# Designing a minibinder for Ubiquitin-like protein 5

The target is Ubiquitin-like protein 5: MIEVVCNDRLGKKVRVKCNTDDTIGDLKKLIAAQTGTRWNKIVLKKWYTIFKDHVSLGDCILFLTFVKGFIYLNEIHDGMNLELYYQ

Starting binder: GLSAKAAARAIRLKKEVKRELKKRLKEELAKKGLMSKKEIDIIVDFIINNYSNKPFLEVIEKLKKEAGSEEKGKELFVEKVVEVIVKINQ

Backbone model:
Amino acid sequence: MIEVVCNDRLGKKVRVKCNTDDTIGDLKKLIAAQTGTRWNKIVLKKWYTIFKDHVSLGDCILFLTFVKGFIYLNEIHDGMNLELYYQ
Amino acid sequence: GLSAKAAARAIRLKKEVKRELKKRLKEELAKKGLMSKKEIDIIVDFIINNYSNKPFLEVIEKLKKEAGSEEKGKELFVEKVVEVIVKINQ
Repeated sequence: MIEVVCNDRLGKKVRVKCNTDDTIGDLKKLIAAQTGTRWNKIVLKKWYTIFKDHVSLGDCILFLTFVKGFIYLNEIHDGMNLELYYQ
Repeated sequence: GLSAKAAARAIRLKKEVKRELKKRLKEELAKKGLMSKKEIDIIVDFIINNYSNKPFLEVIEKLKKEAGSEEKGKELFVEKVVEVIVKINQ
């Protein structure tokens, strides 16, 4: 169980608890439920990467951990922050 | 705290790693139309430049011991980063 914090352009935060084997598509559906938006209008992005619906949250964490320089140091960042956009 | 020699080693290795990452990601992603050459250059520079020198050298040293040489350790590092970035962008 992890918490994903999604920040929109207005600075509003959407916090979602999910599992690392959930996908970006699953996360979009959870965000949509909380925000009253359509899940297929949601774009999740971080550091020049737009995450595709089939990508697992575990793989997103691994990517973000690489960017933070923690490969092979076995340090797990205690949170995941994504940029939230609506189409 | 890194010595001047260690900092210079980190800078040299980062330049070599960036060059090889860009080469391999262009073959894996740009050739397939999944990511542009410009986007690959930007993300590689961003990832490696944001990698703190001390943790970077620690990872390279660990991979050097695992692979048997510094050159093979660098290759293994590049392979692992390429694997992650390709997986995310497929």

None of these binders has been made or assayed, so all structures and binding effects are predictions.

## 1. I42L+F46E+L63F+V84I

What does I42L+F46E+L63F+V84I do to the starting binder?

Predicted binding is essentially unchanged, and the start remains the best design so far. The binder loses contact with target Y48 and Y72, while I84 adds target D59 and binder N50 gains a hydrogen bond to the target's V67 backbone. Gains and losses may cancel.

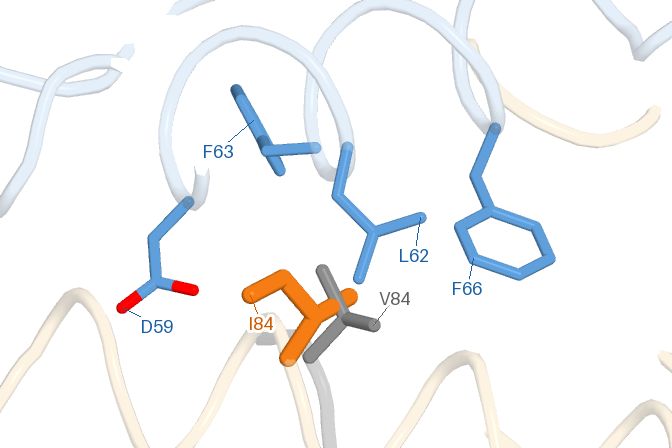
V84I beside target D59, L62, F63 and F66, with the old side chain gray, the new one orange and target residues blue. The close-ups each come from a single predicted structure, whose polar contacts are dashed; the text follows the consensus of the predictions, so the two can differ.

## 2. I43L+F46V+P55N+I85T

How does I43L+F46V+P55N+I85T compare with the start?

Predicted affinity increases greatly, and this becomes the best design so far. L43 keeps target F63 and adds V67, N55 settles against target L73, and T85 meets target F63. This broader hydrophobic coverage may outweigh V46 losing target Y48 and V67, though no single substitution can be credited.

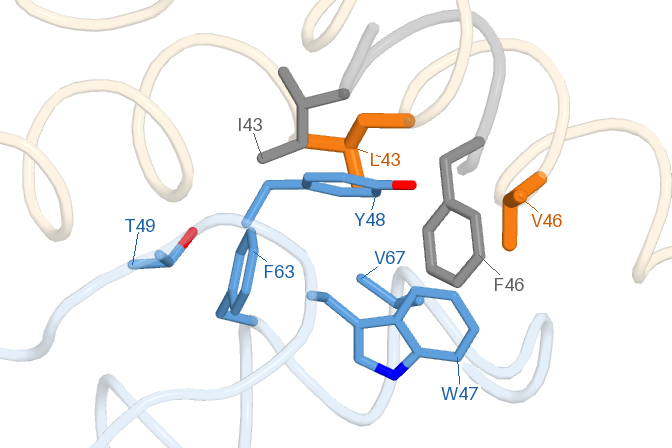
F46V and I43L with target W47, Y48, F63 and V67.

## 3. I47M+I88V

What happens when I47M+I88V is added?

The modelled interaction gets stronger, so both substitutions are carried forward. M47 touches target F66 and V67 as isoleucine does, while V88 keeps its target neighbors except C60. The contacts do not explain the gain.

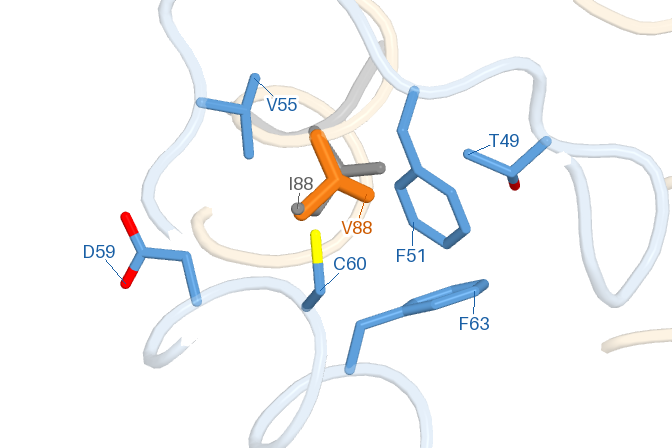
I88V among target F51, V55, D59, C60 and F63.

## 4. Y51R+L63Y

How does the complex respond to Y51R+L63Y?

The pair is predicted to destabilize it and is dropped. R51 hydrogen-bonds to the target backbone at G69 and F70 instead of I71 and loses target L73, while Y63 gives up leucine's contact with target Y72. The new polar bonds may not repay the lost packing.

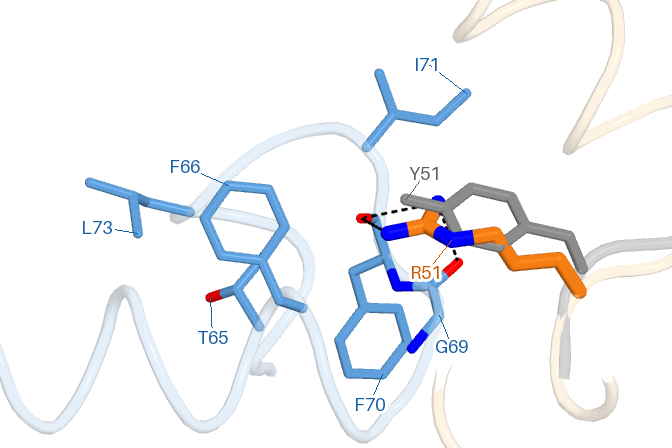
Y51R near target G69, F70, I71 and L73.

## 5. E39G+V81W

What is the effect of E39G+V81W?

Predicted binding is sharply reduced, so variant 3 stands. G39 nearly loses target Y48, while W81 spreads from target F66 to F63 and V67. Glycine may loosen the binder's second helix, or tryptophan may crowd the interface despite its wider reach.

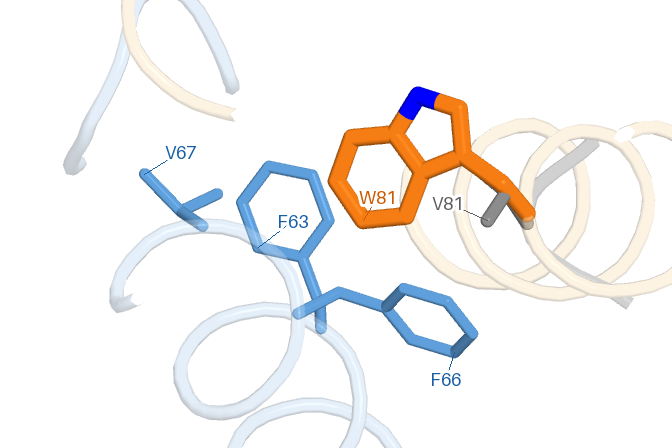
V81W with target F63, F66 and V67.

## 6. V46F+V84I+V88I

Where does V46F+V84I+V88I leave the design?

Predicted binding is improved, making this the best design so far. F46 extends from target W47 to Y48 and V67, I84 adds target D59 and F66, and I88 trades target T49 and V55 for C60. Together, the larger hydrophobic side chains probably fit this aromatic surface more fully.

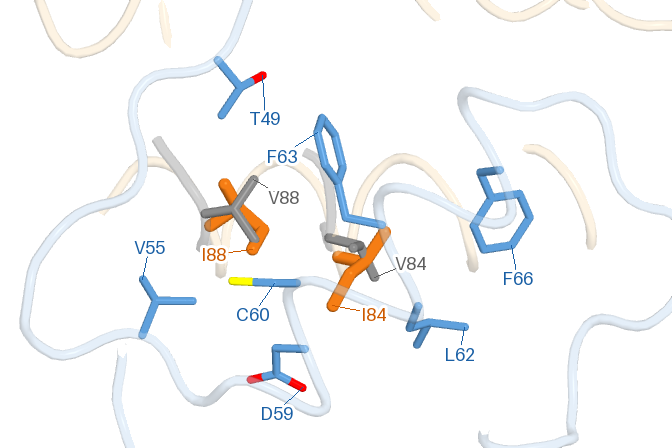
V88I and V84I with target D59, C60, L62, F63 and F66.

## 7. K62A+L63V+K87R

How does K62A+L63V+K87R fare against variant 6?

Predicted affinity decreases, and the variant is set aside. A62 loses target Y72, although V63 picks it up, and R87 preserves the salt bridge to target D59. Binder K80 also leaves target F66, but no clear cause emerges.

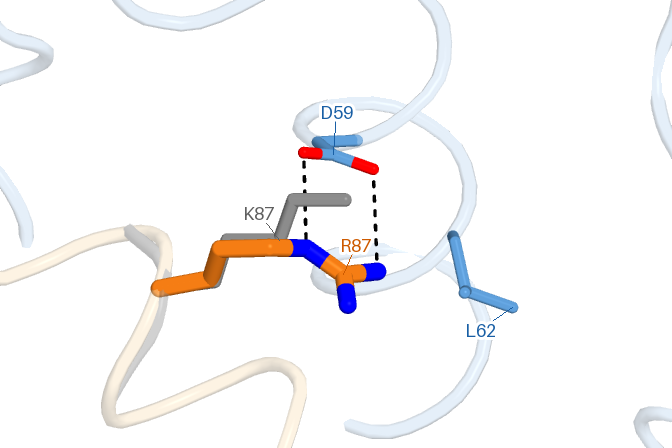
K87R beside target D59 and L62.

## 8. K15R+I42L+F46E+K62I

What follows from K15R+I42L+F46E+K62I?

The modelled interaction gets much weaker, so nothing is kept. Binder position 15 has no lasting target contact, and L42 and I62 retain their partners. E46 hydrogen-bonds to target Y48 but loses phenylalanine's packing against Y48 and V67. A charge may suit this patch poorly, although variant 1 tolerates it alongside different substitutions.

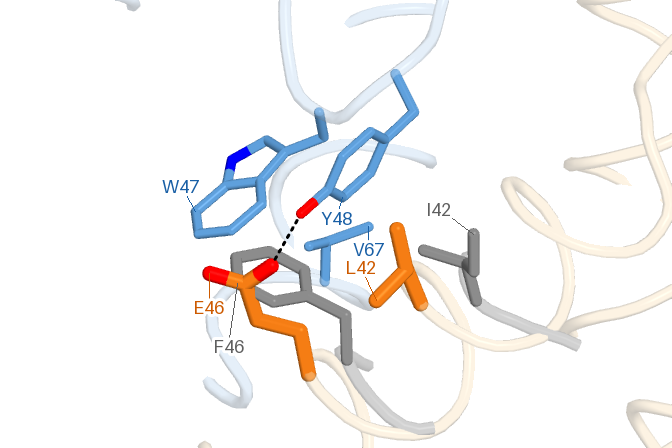
F46E and I42L with target W47, Y48 and V67.

## 9. V59L+T85I+K87V

What does V59L+T85I+K87V change?

It is predicted to diminish binding severely and is dropped. V87 cannot form lysine's salt bridge to target D59, I85 only grazes target F63, and L59 shifts from target I71 and L73 to Y72. Losing the charge pair is a plausible contributor.

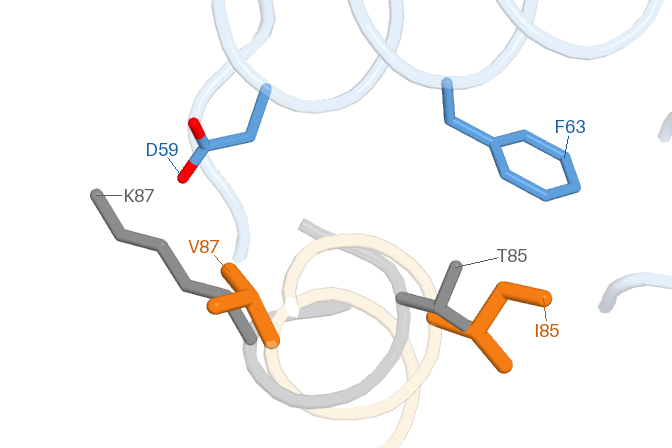
K87V and T85I with target D59 and F63.

## 10. K80F+T85V

How does the binder take K80F+T85V?

Predicted affinity decreases steeply, leaving variant 6 in place. F80 reaches beyond target F66 to I71 and Y72, and V85 still meets target F63, but binder L43 loses that ring. The added bulk, or the removal of threonine's hydroxyl, may shift how the helices sit.

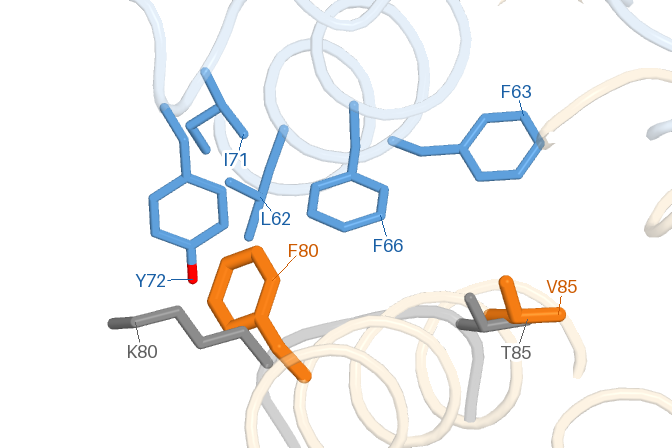
K80F and T85V with target F63, F66, I71 and Y72.

## 11. I42L+E58L+V59L

What comes of the leucines in I42L+E58L+V59L?

Predicted binding stays about the same, and they are not adopted. L42 keeps target Y48 and L58 keeps target I71, while L59 merely brushes target I71 and L73. These binder positions seem fairly tolerant.

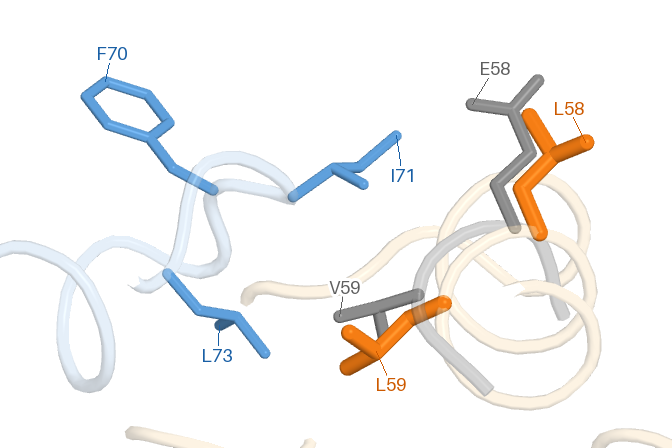
V59L and E58L near target F70, I71 and L73.

## 12. L43F+I84M+I88A

What does L43F+I84M+I88A do to the complex?

It is predicted to destabilize the complex greatly and is discarded. No reliable binding arrangement emerges, so the new contacts are unknown. Binder L43, I84 and I88 all touch target F63, and reshaping them together may spoil the fit around that ring.

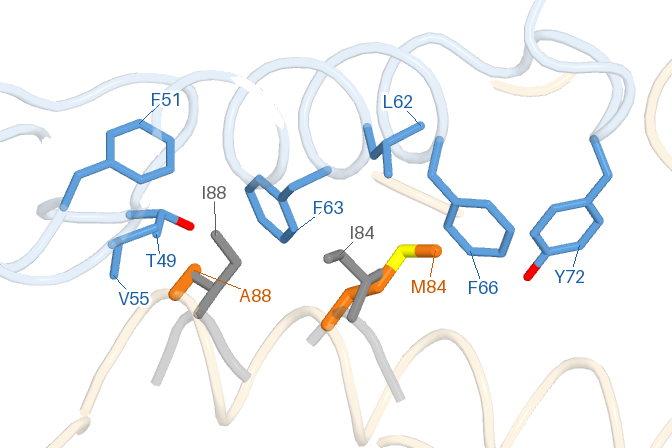
I88A and I84M with target F51, L62, F63 and F66.

## 13. E28K+E58K+E61D+K80R

Does E28K+E58K+E61D+K80R alter the interaction?

The modelled interaction gets weaker, so variant 6 stays. K28 and D61 make no lasting target contact, and K58 keeps target I71. R80 mostly slips off target F66, which may matter, as may the binder's more positive charge.

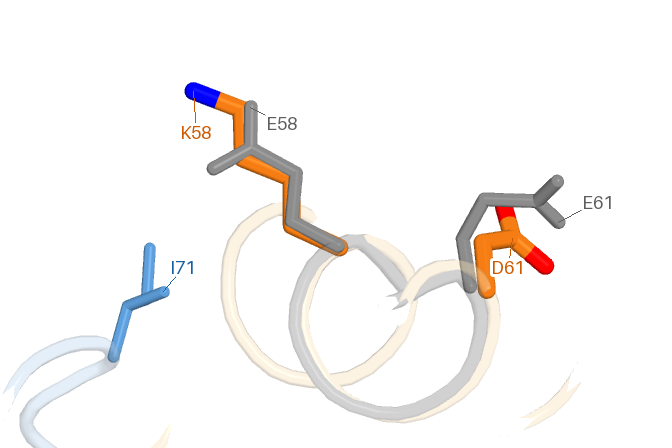
E58K and E61D with target I71.

## 14. N89D+Q90Y

What happens with N89D+Q90Y at the binder's C-terminus?

Predicted binding is greatly reduced, and the pair is dropped. N89 and Q90 make backbone hydrogen bonds to target K52, and Q90 also to target H54, whereas the variant cannot be placed with confidence. Backbone bonds need not depend on side chains, so the cause is unclear.

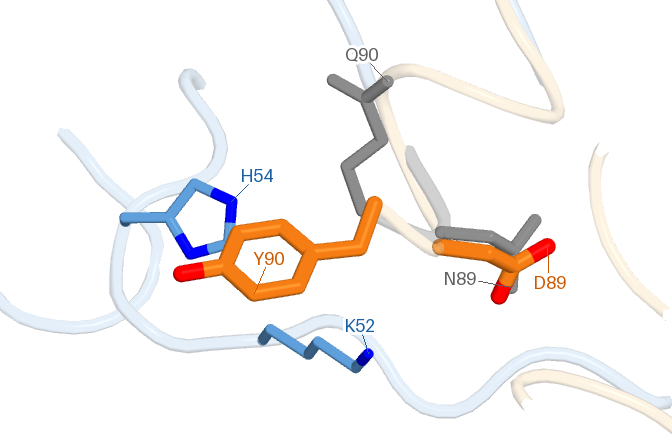
Q90Y and N89D with target K52 and H54.

## 15. I42R+N55E+K62R+K87I

How does I42R+N55E+K62R+K87I perform?

A large decrease in predicted affinity rules it out. I87 still touches target D59 but forms no salt bridge, echoing variant 9. R42 keeps target Y48, but E55 and R62 lose target I71 and Y72 respectively, so the cost may be shared.

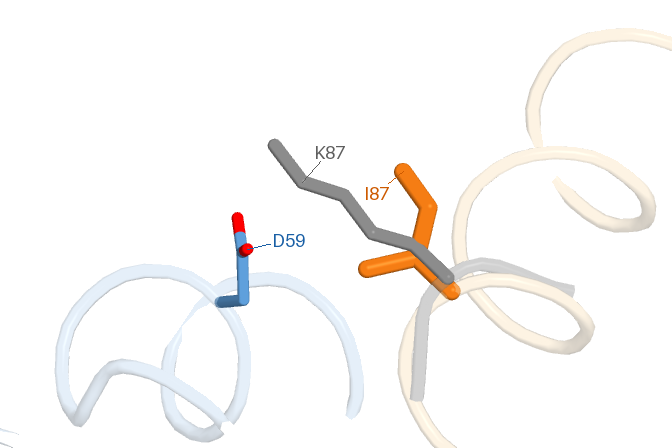
K87I beside target D59.

## 16. F46K+V78I+K80R+T85I

What results from F46K+V78I+K80R+T85I?

The modelled interaction gets far weaker, and none is retained. K46, like glutamate earlier, exchanges packing against target Y48 and V67 for a hydrogen bond to Y48, perhaps a poor trade. R80 again scarcely reaches target F66, while I85 keeps target F63 and I78 stays off the interface.

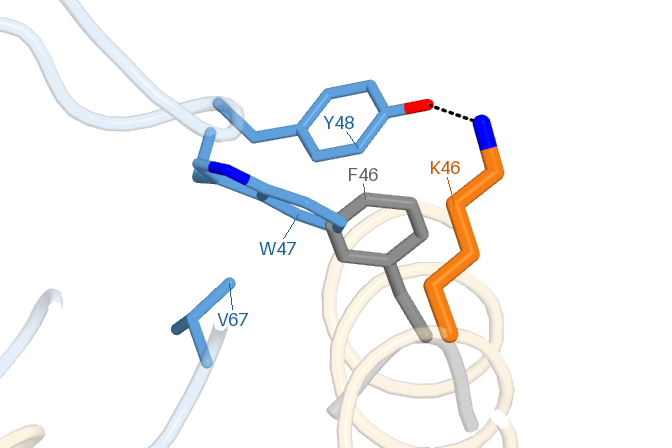
F46K with target W47, Y48 and V67.

## 17. M47I+N50Q+E58M+L63K

How does M47I+N50Q+E58M+L63K compare with the best design so far?

It is predicted to diminish binding markedly and is set aside. I47 loses target F66, M58 loses target I71, and Q50 touches target V67 without asparagine's hydrogen bond to its backbone. Glutamine's extra methylene may misplace the amide.

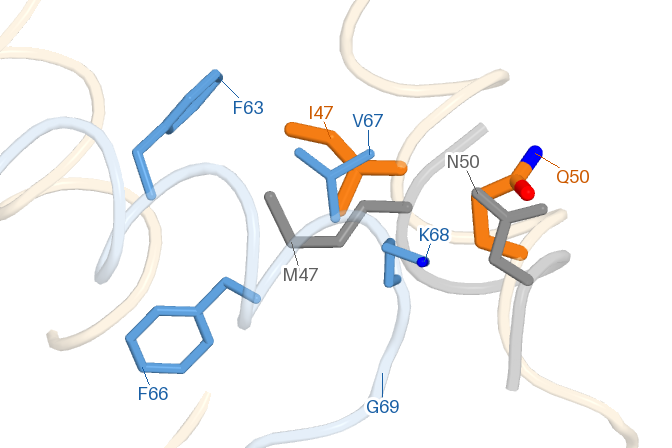
M47I and N50Q near target F63, F66, V67 and K68.

## 18. F46W+N50I+L63Y+Q90Y

What does F46W+N50I+L63Y+Q90Y bring?

Predicted binding is much reduced, and the variant is dropped. Its placement is too uncertain to read contacts. Isoleucine lacks an amide to bond with the target's V67 backbone, and the larger aromatics may fit badly.

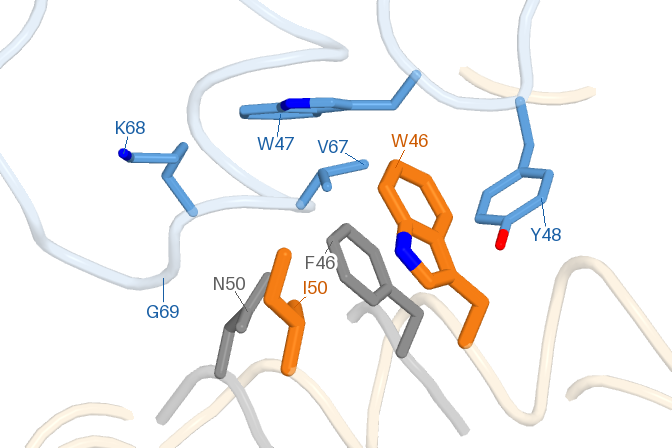
F46W and N50I with target W47, Y48 and V67.

## 19. L43V+F46Y+T85L+I88M

What effect does L43V+F46Y+T85L+I88M have?

Predicted affinity decreases drastically, so it is not kept. No dependable model of the complex results. As in variant 12, several binder residues around target F63 change together, suggesting that shape matters there as well as hydrophobicity.

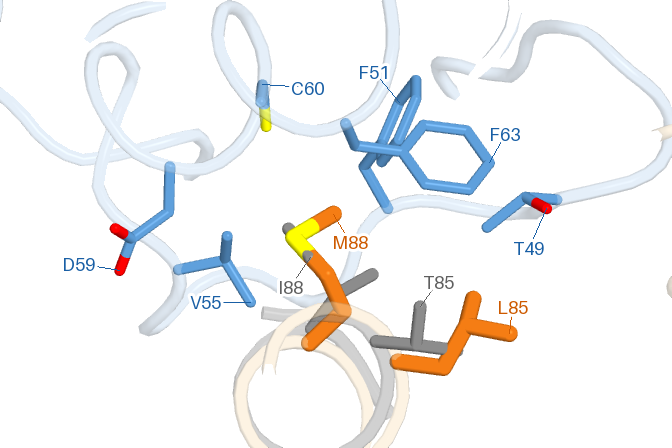
I88M and T85L with target F51, D59, C60 and F63.

## What the predictions favor

Variant 6 is the best overall, with a confidently modelled interface and far stronger predicted binding than the start. Its net substitutions are I43L+I47M+P55N+V84I+I85T.

Final binder: GLSAKAAARAIRLKKEVKRELKKRLKEELAKKGLMSKKEIDILVDFMINNYSNKNFLEVIEKLKKEAGSEEKGKELFVEKVVEITVKINQ

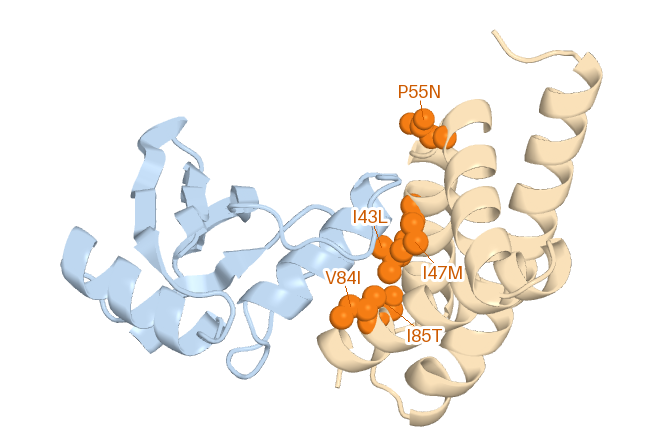
The final complex, with the target pale blue, the binder pale orange and side chains that differ from the start as orange spheres.

The predictions favor medium-sized, mostly aliphatic side chains over target F63, F66 and V67, supplied by binder L43, M47, V81, I84, T85 and I88. Binder F46 suits target W47 and Y48, although valine at binder position 46 or 88 also appears in improved variants.

Around this core, they favor binder K87 paired with target D59, N50 bonded to the target's V67 backbone, and N89 and Q90 beside target K52 and H54. Binder Y51, N55 and K62 cover the target's G69 to Y72 stretch, and K80 rests against target F66.

Substitutions to avoid, judging from combined changes, include charges at binder position 46, hydrophobic residues at 87, bulky aromatics at 80 or 81, and reshaping several side chains around target F63 at once when they already fit.